# Fitting a helical minibinder to a PX domain loop

An exposed loop that mixes aromatic and basic residues poses a binder two problems: its rings need nonpolar cover, while its charges and open backbone need polar partners. This site, on a PX domain-containing protein from Percomorphaceae, offered such a loop. All structures and binding outcomes here were computed, and none was tested experimentally.

Target: ETPPVSLKMVGYEVLHKRSKFTVYKILVKGHQRDSWVIFRRYSDFYKLRDELRELFPSLGVTLPPKRFFKDNYEKKFLDGRRLGLQTFLQNVTSHQDAVSSEAVQNFLCAVGRLSPFDSLEESRAVCETLEDSNHHLQMELLDNQREIDTLKKKLEEKENHIRLLVKKL

Starting 87-residue minibinder: MEELIDELLSAYKAFAKKVEADPEDSSILENLLRNPEISSKEKLDSFAMMIINARDDPDGVDIDELFRKVKRLMQRIGIKLIERDAQ

Predicted structure:
């Protein structure tokens, strides 16, 4: 399969259903305008890192460390971990053999794939979060379009004002 | 109690090295166990937090022999804290 052009961490969601866990959103950009979003847990990154260390021992990929005795749902912590995961993905993308490996291709498998060992409830919760995120993005697009329309009206008003000023000459 | 605390700290350090945990955690755990100003409730809440955070890394952590030893030692200390407070 063709390796992606870029991987970008675009956010995270803390799921609160029957158990609490965080999923990270990754925008995968493929070739020829192909792009999709996947959702992965910190443990999915950890598994990928272990696979890559086995396949490419010289690749010095690191992850933000596991943390056990503090609240791992604080915004400051989640933001910091997200940045460390972004760095990990950048390092993987920069290594041509790693990014083409079956390990990375499986990790990037489309359409919000979770580990096959996730519970049905976790899978359902991730699907609900994907739908909520899609709705949120659609609302953001609508808000941006409204702002564009507002700016177009303001530009037209300024253009008309300039025409009036020119006319005074 | 001191002997159990020493065993827990040793077991946690071995586990933390294996999973590449944040080095600060060992210091946090040692302060939690040895600081007399920290309540039994706070100690027990922190043990529960560790177990919960370990589930966020599911591939093998819950079944890891080092983790089981850490969990068992935390449970034994927890029981002693409950017994002490019931006096």
């Amino acid at each position: 399969e063709t390796p992606p052009v870029s991987l970008k961490m675009v956010g995270y969601e803390v799921l609160h259903k029957r158990s609490k866990f965080t999923v990270y959103k990754i925008l995968v950009k493929g070739h020829q305008r192909d792009s999709w979003v996947i959702f992965r847990r910190y443990s999915d990154f950890y598994k990928l890192r272990d696979e890559l260390r086995e396949l490419f021992p010289s690749l010095g990929v690191t992850l933000p460390p596991k943390r056990f005795f503090k609240d791992n749902y604080e915004k400051k912590f989640l933001d910091g971990r997200r940045l460390g995961l972004q760095t990990f993905l950048q390092n993987v993308t920069s290594h041509q053999d790693a990014v083409s490996s079956e390990a990375v291709q499986n990790f990037l498998c489309a359409v919000g794939r979770l580990s096959p060992f996730d519970s049905l409830e976790e899978s359902r919760a991730v699907c609900e979060t994907l739908e909520d995120s899609n709705h949120h993005l659609q609302m953001e697009l609508l808000d941006n379009q409204r702002e564009i329309d507002t700016l177009k009206k303001k530009l037209e008003e300024k253009e008309n004002h300039i025409r009036l000023l020119v006319k005074k000459l | 109690m001191e002997e159990l605390i020493d065993e827990l700290l040793s077991a946690y350090k071995a586990f933390a090295k294996k999973v590449e945990a944040d080095p600060e955690d060992s210091s946090i755990l040692e302060n939690l166990l040895r600081n007399p100003e920290i309540s039994s409730k706070e100690k027990l809440d922190s043990f529960a937090m560790m177990i919960i955070n370990a589930r966020d890394d599911p591939d093998g952590v819950d079944i890891d022999e080092l983790f089981r030893k850490v969990k068992r030692l935390m449970q034994r200390i927890g029981i002693k804290l409950i017994e002490r407070d019931a006096q």

In the starting model, three binder helices surrounded the target's F68 and F69, and acidic binder residues met nearby lysines and arginines. Each step changed the best design so far and was compared with it.

## The rim and the target's loop backbone

In step 1, L44M with I52E improved predicted binding, and both were kept. Both sat in the binder's helix 3, where neither old residue had a steady target contact. M44 still had none, E52 grazed the target's K20, and the binder's M74 reached the target's F69. A carboxylate near lysine may have helped, but the changes were not separated.

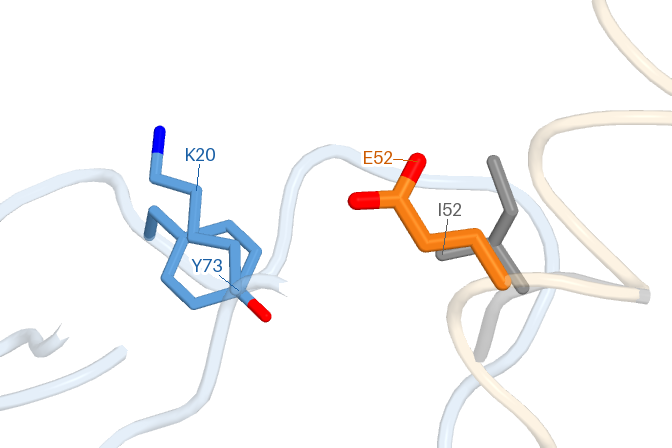
I52E near the target's K20 and Y73, with the old side chain gray, the new one orange and target residues blue. Here and below, any dashes link polar atoms that lie close in one sampled model; the text counts only contacts that most of the models share.

With D22Y and D56F in step 2, the binder was expected to bind far less tightly. Its loop residue D22 had lain against the target's P65 and shared a backbone hydrogen bond with K66, while D56 in helix 3 had paired with the target's R41. The variant could not be placed reliably, perhaps because bulky rings suited these polar sites poorly.

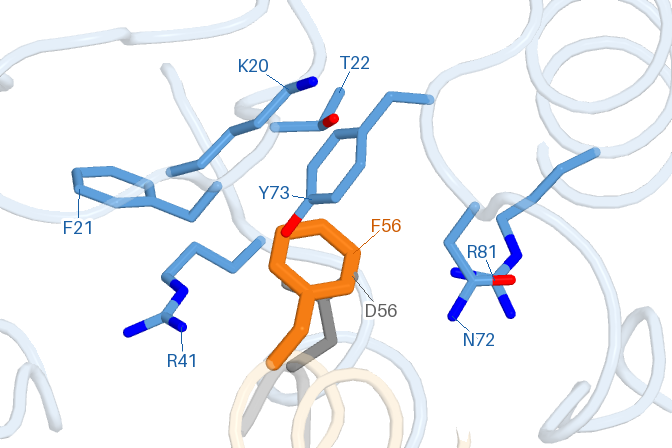
D56F among target residues including F21, T22, R41 and Y73.

Once E52K and N53Q were made in step 3, predicted binding increased, and both were carried forward. K52 made no steady contact. In helix 3, N53 had hydrogen-bonded to the target's backbone at F68 and K70; Q53 kept only the K70 bond but still touched F68. The pose shifted, bringing the binder's D59 to the target's S43 and Y46. The gain may have come from that rearrangement.

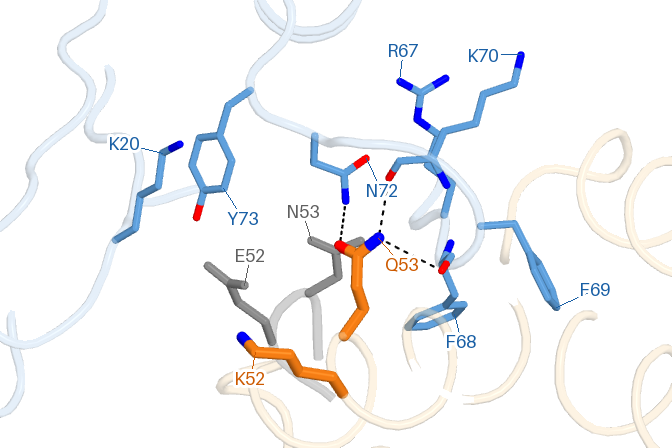
N53Q and E52K with the target's K20, F68, K70 and Y73.

## Around the target's F68, F69 and K66

F15T with L29R, in step 4, was expected to lower affinity sharply. The binder's F15 in helix 1 and L29 in helix 2 had covered the target's F68 and F69, respectively. No dependable pose emerged, plausibly because a small polar residue and a charged one made poor cover for aromatic rings.

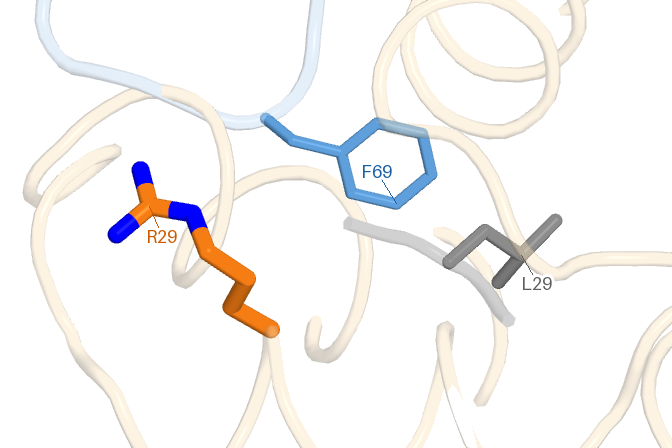
L29R beside the target's F69, with the variant laid onto the earlier pose.

Step 5 combined Y12G, D57H and D59E, and the predicted hold was far looser. The binder's Y12 had rested on the target's F69, while D57 and D59, where helix 3 runs into a loop, had both formed salt bridges with the target's K66. The complex became uncertain. Losing a ring, losing a charge or lengthening an acid could each have contributed.

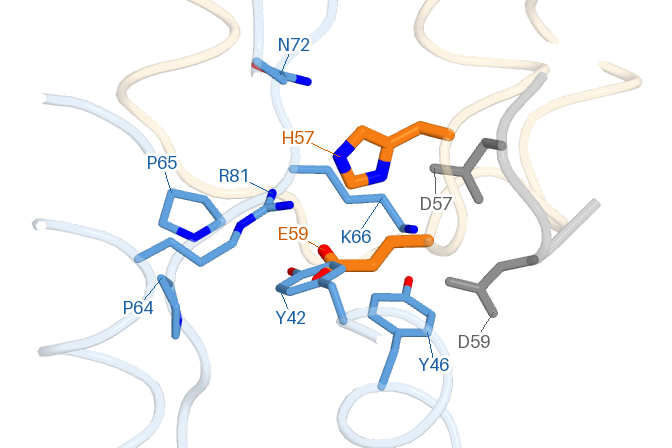
D59E and D57H near the target's Y42, Y46 and K66, laid onto the earlier pose.

In step 6, Y12V, D22Q and Q53Y greatly weakened predicted binding. They altered the binder's contacts with the target's F69, P65–K66 and F68–K70, respectively, and left no trustworthy pose. Valine offers less surface than tyrosine, and a ring at 53 may have crowded the target's backbone, though no change was isolated.

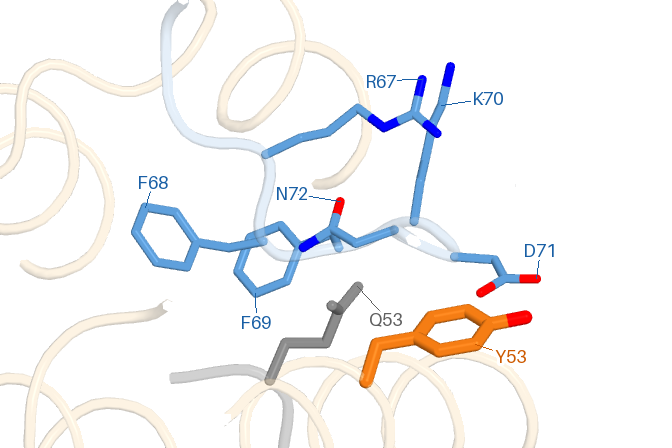
Q53Y beside the target's loop from R67 to N72.

With V19A, Q53N and P58Y in step 7, the binder was expected to bind more tightly, and all three were kept. A19 in helix 1 still touched the target's F68, but its backbone hydrogen bond moved from Y46 to K66. N53 regained both backbone bonds, and loop position 58 traded the target's S43 for K66. The binder's K52 also gained hydrogen bonds to the target's K20 backbone and Y73. A closer fit to the loop could explain the shared gain.

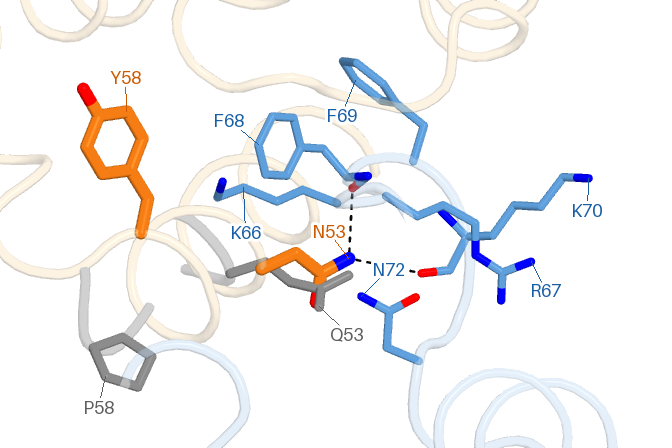
Q53N and P58Y with the target's K66, F68 and K70, the old binder laid onto the new pose.

## The basic flanks at the target's K20 and R67

Once K52E was made alone in step 8, predicted binding increased, and it was retained. E52 gave up lysine's two hydrogen bonds and lay against the target's K20. The pose shifted: the binder's D22 and E24 gained salt bridges to the target's R67, while those to R53 and K70 disappeared. Relieved repulsion may have helped, but lysine had accompanied a gain in step 3, so the preference probably depended on context.

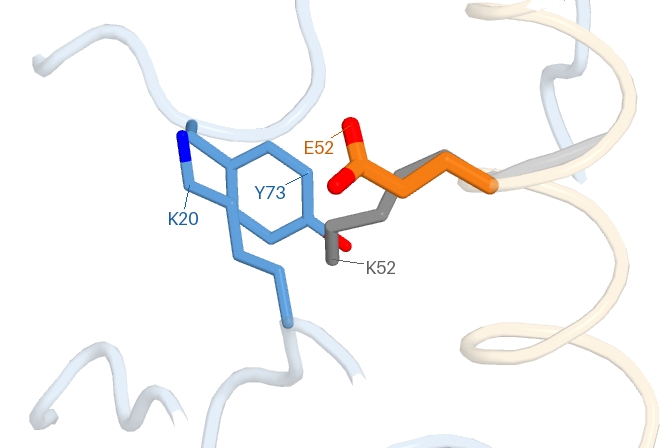
K52E near the target's K20 and Y73, the old binder laid onto the new pose.

D22L, N53L and D57Q, in step 9, were expected to lower affinity severely. The binder's D22 and D57 had paired with the target's R67 and R81, and N53 had bonded to the loop backbone. Leucine's side chain cannot hydrogen-bond and glutamine has no charge, which may explain why no convincing complex formed.

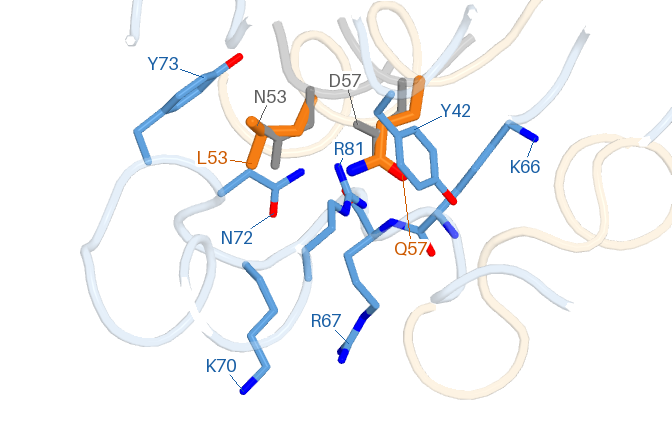
D57Q and N53L near the target's K66, R67, K70 and R81, laid onto the earlier pose.

Step 10 placed A21H and D22P in the binder's first loop, and the predicted hold was much looser. H21 extended alanine's contact with the target's F68 to K66 and R67. P22, however, only brushed K66, losing that backbone bond and the R67 salt bridge, and the pose shifted. Proline lacks both a backbone NH and a charge, a plausible but unisolated cause.

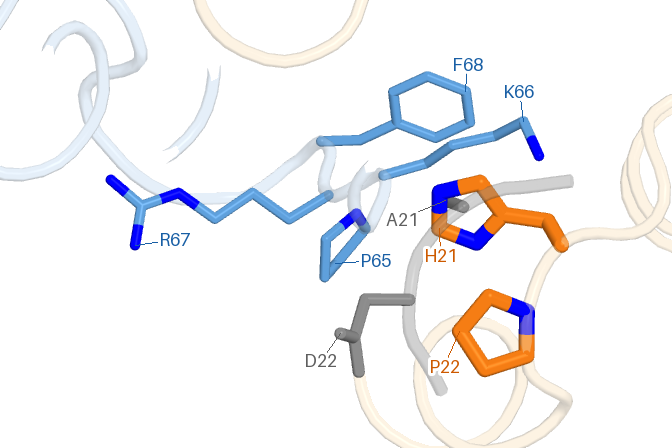
A21H and D22P against the target's P65, K66, R67 and F68.

In step 11, D25N with M44Y greatly weakened predicted binding. D25 in helix 2 had paired with the target's R67, touched F69 and bonded to the F68 backbone; M44 had no steady contact. With no reliable pose, the lost charge was one suspect, though tyrosine could also have disturbed the binder's fold.

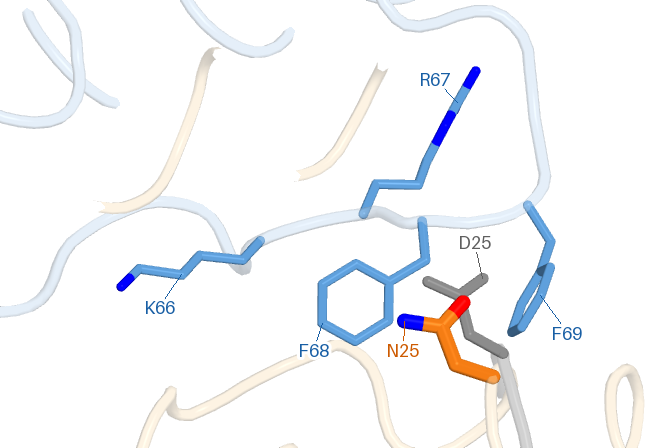
D25N near the target's K66, R67, F68 and F69.

## The target's F69 and the outer contacts

With S46W and N53Q in step 12, the binder was expected to bind far less tightly. In helix 3, W46 pressed against the target's F69, which serine had only skimmed. Q53 kept the backbone bonds and added one to N72, but lost contact with the target's F68, as did the binder's A19. Two salt bridges to the target's R67 also went. The larger residues may have unseated the loop, although Q53 had been accommodated in step 3.

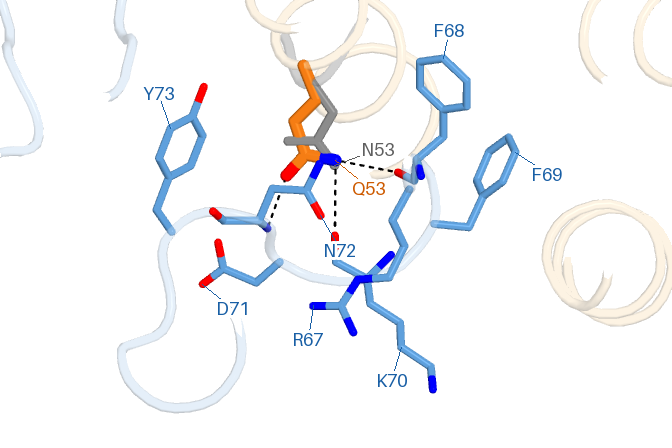
N53Q beside the target's loop, including F68, K70 and N72.

Once R34Y, E52S and I63Q were made in step 13, predicted binding stayed about level, and they were not kept. Binder positions 34 and 63 had no steady contact before or after, and S52 lost touch with the target's K20. The binder's E24 switched from the target's R67 to K70, and D22 lost R67. Neither glutamate at 52 nor those particular salt bridges appeared essential.

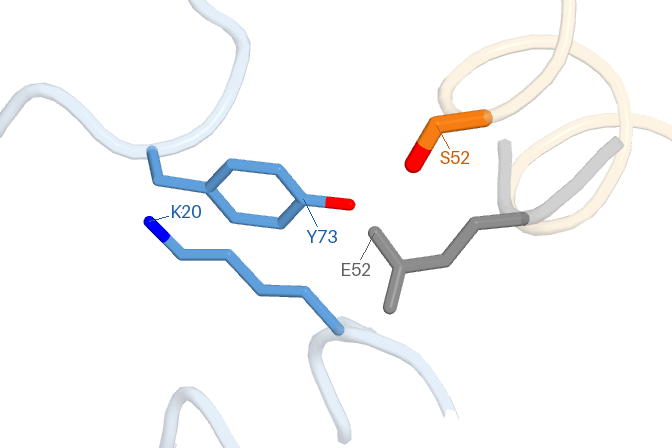
E52S near the target's K20 and Y73.

D22E, L29A and N53Q, in step 14, were expected to lower affinity steeply. They lengthened two binder residues that met the target's loop and trimmed the leucine covering its F69. The placement became unreliable despite the preserved charge, suggesting that reach or nonpolar cover mattered too.

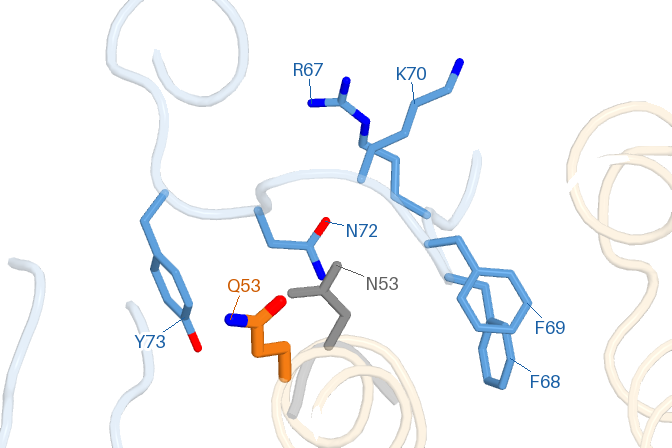
N53Q near the target's R67, F68, K70 and N72.

Step 15 introduced E20W and E24Q, and the predicted hold was looser. In the binder's first loop, W20 traded a salt bridge with the target's R49 for contact with Y46 and a backbone bond to K66. Q24 in helix 2 lost the target's R67, as did D22, and D25's salt bridge broke too. The new contacts apparently did not repay the lost charge pairs.

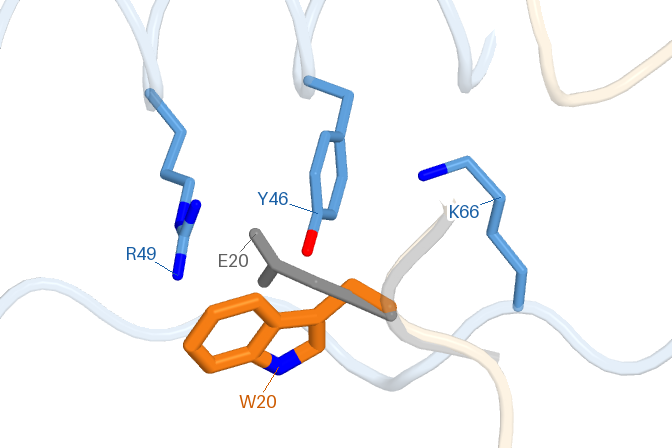
E20W near the target's Y46, R49 and K66, the old binder laid onto the new pose.

In step 16, L29F with D59S greatly weakened predicted binding. F29 met the target's F69 as leucine had, and S59, like aspartate, scarcely reached the target's S43. The binder lost contacts with the target's K20 and R41 but gained a salt bridge to R53. These modest differences did not explain so large a drop.

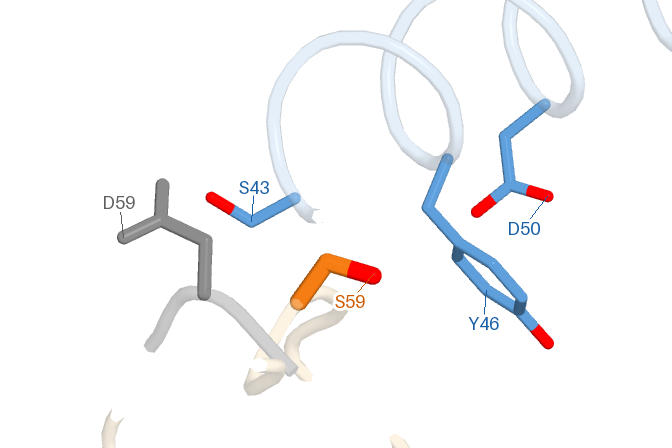
D59S near the target's S43, Y46 and D50, the old binder laid onto the new pose.

## What the target wants

The best design overall came from step 8 and carried V19A, L44M, I52E and P58Y. It had a confidently modelled interface and was predicted to bind far better than the start.

Final sequence: MEELIDELLSAYKAFAKKAEADPEDSSILENLLRNPEISSKEKMDSFAMMIENARDDYDGVDIDELFRKVKRLMQRIGIKLIERDAQ

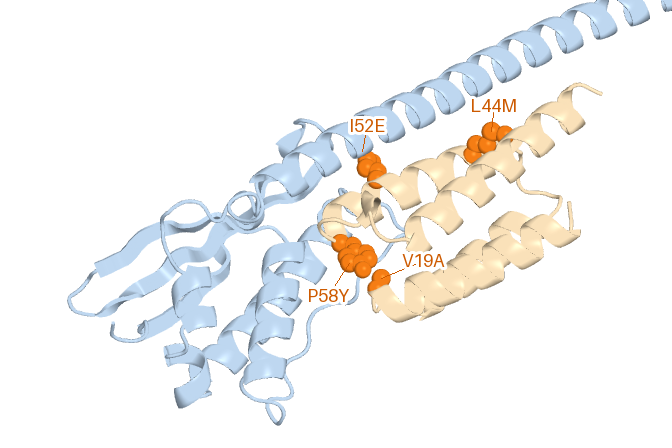
The final complex, with the target pale blue, the binder pale orange and side chains that differ from the start as orange spheres.

The predictions favored nonpolar cover for the target's F68 and F69, supplied by the binder's Y12, F15, I28, L29, M49 and M50, with alanines at 19, 21 and 54. Binder position 53 suited an amide that could bond to the loop backbone: asparagine in the final pose, although glutamine served earlier.

Around that core, they favored acids: the binder's D22, E24 and D25 facing the target's R67, E20 facing R49, D56 facing R41 and D57 facing R81. The target's K66 took backbone bonds from binder positions 19 and 22 and contact from Y58. Glutamate beat lysine at binder position 52 in the one direct comparison, but seemed replaceable.

The predictions argued against stripping the aromatic cover, neutralizing the central acids or adding bulk at binder positions 22, 46 and 53. Every variant that altered D22 or L29 fared far worse, but each carried other changes, so these cautions apply more firmly to the combinations than to any single residue.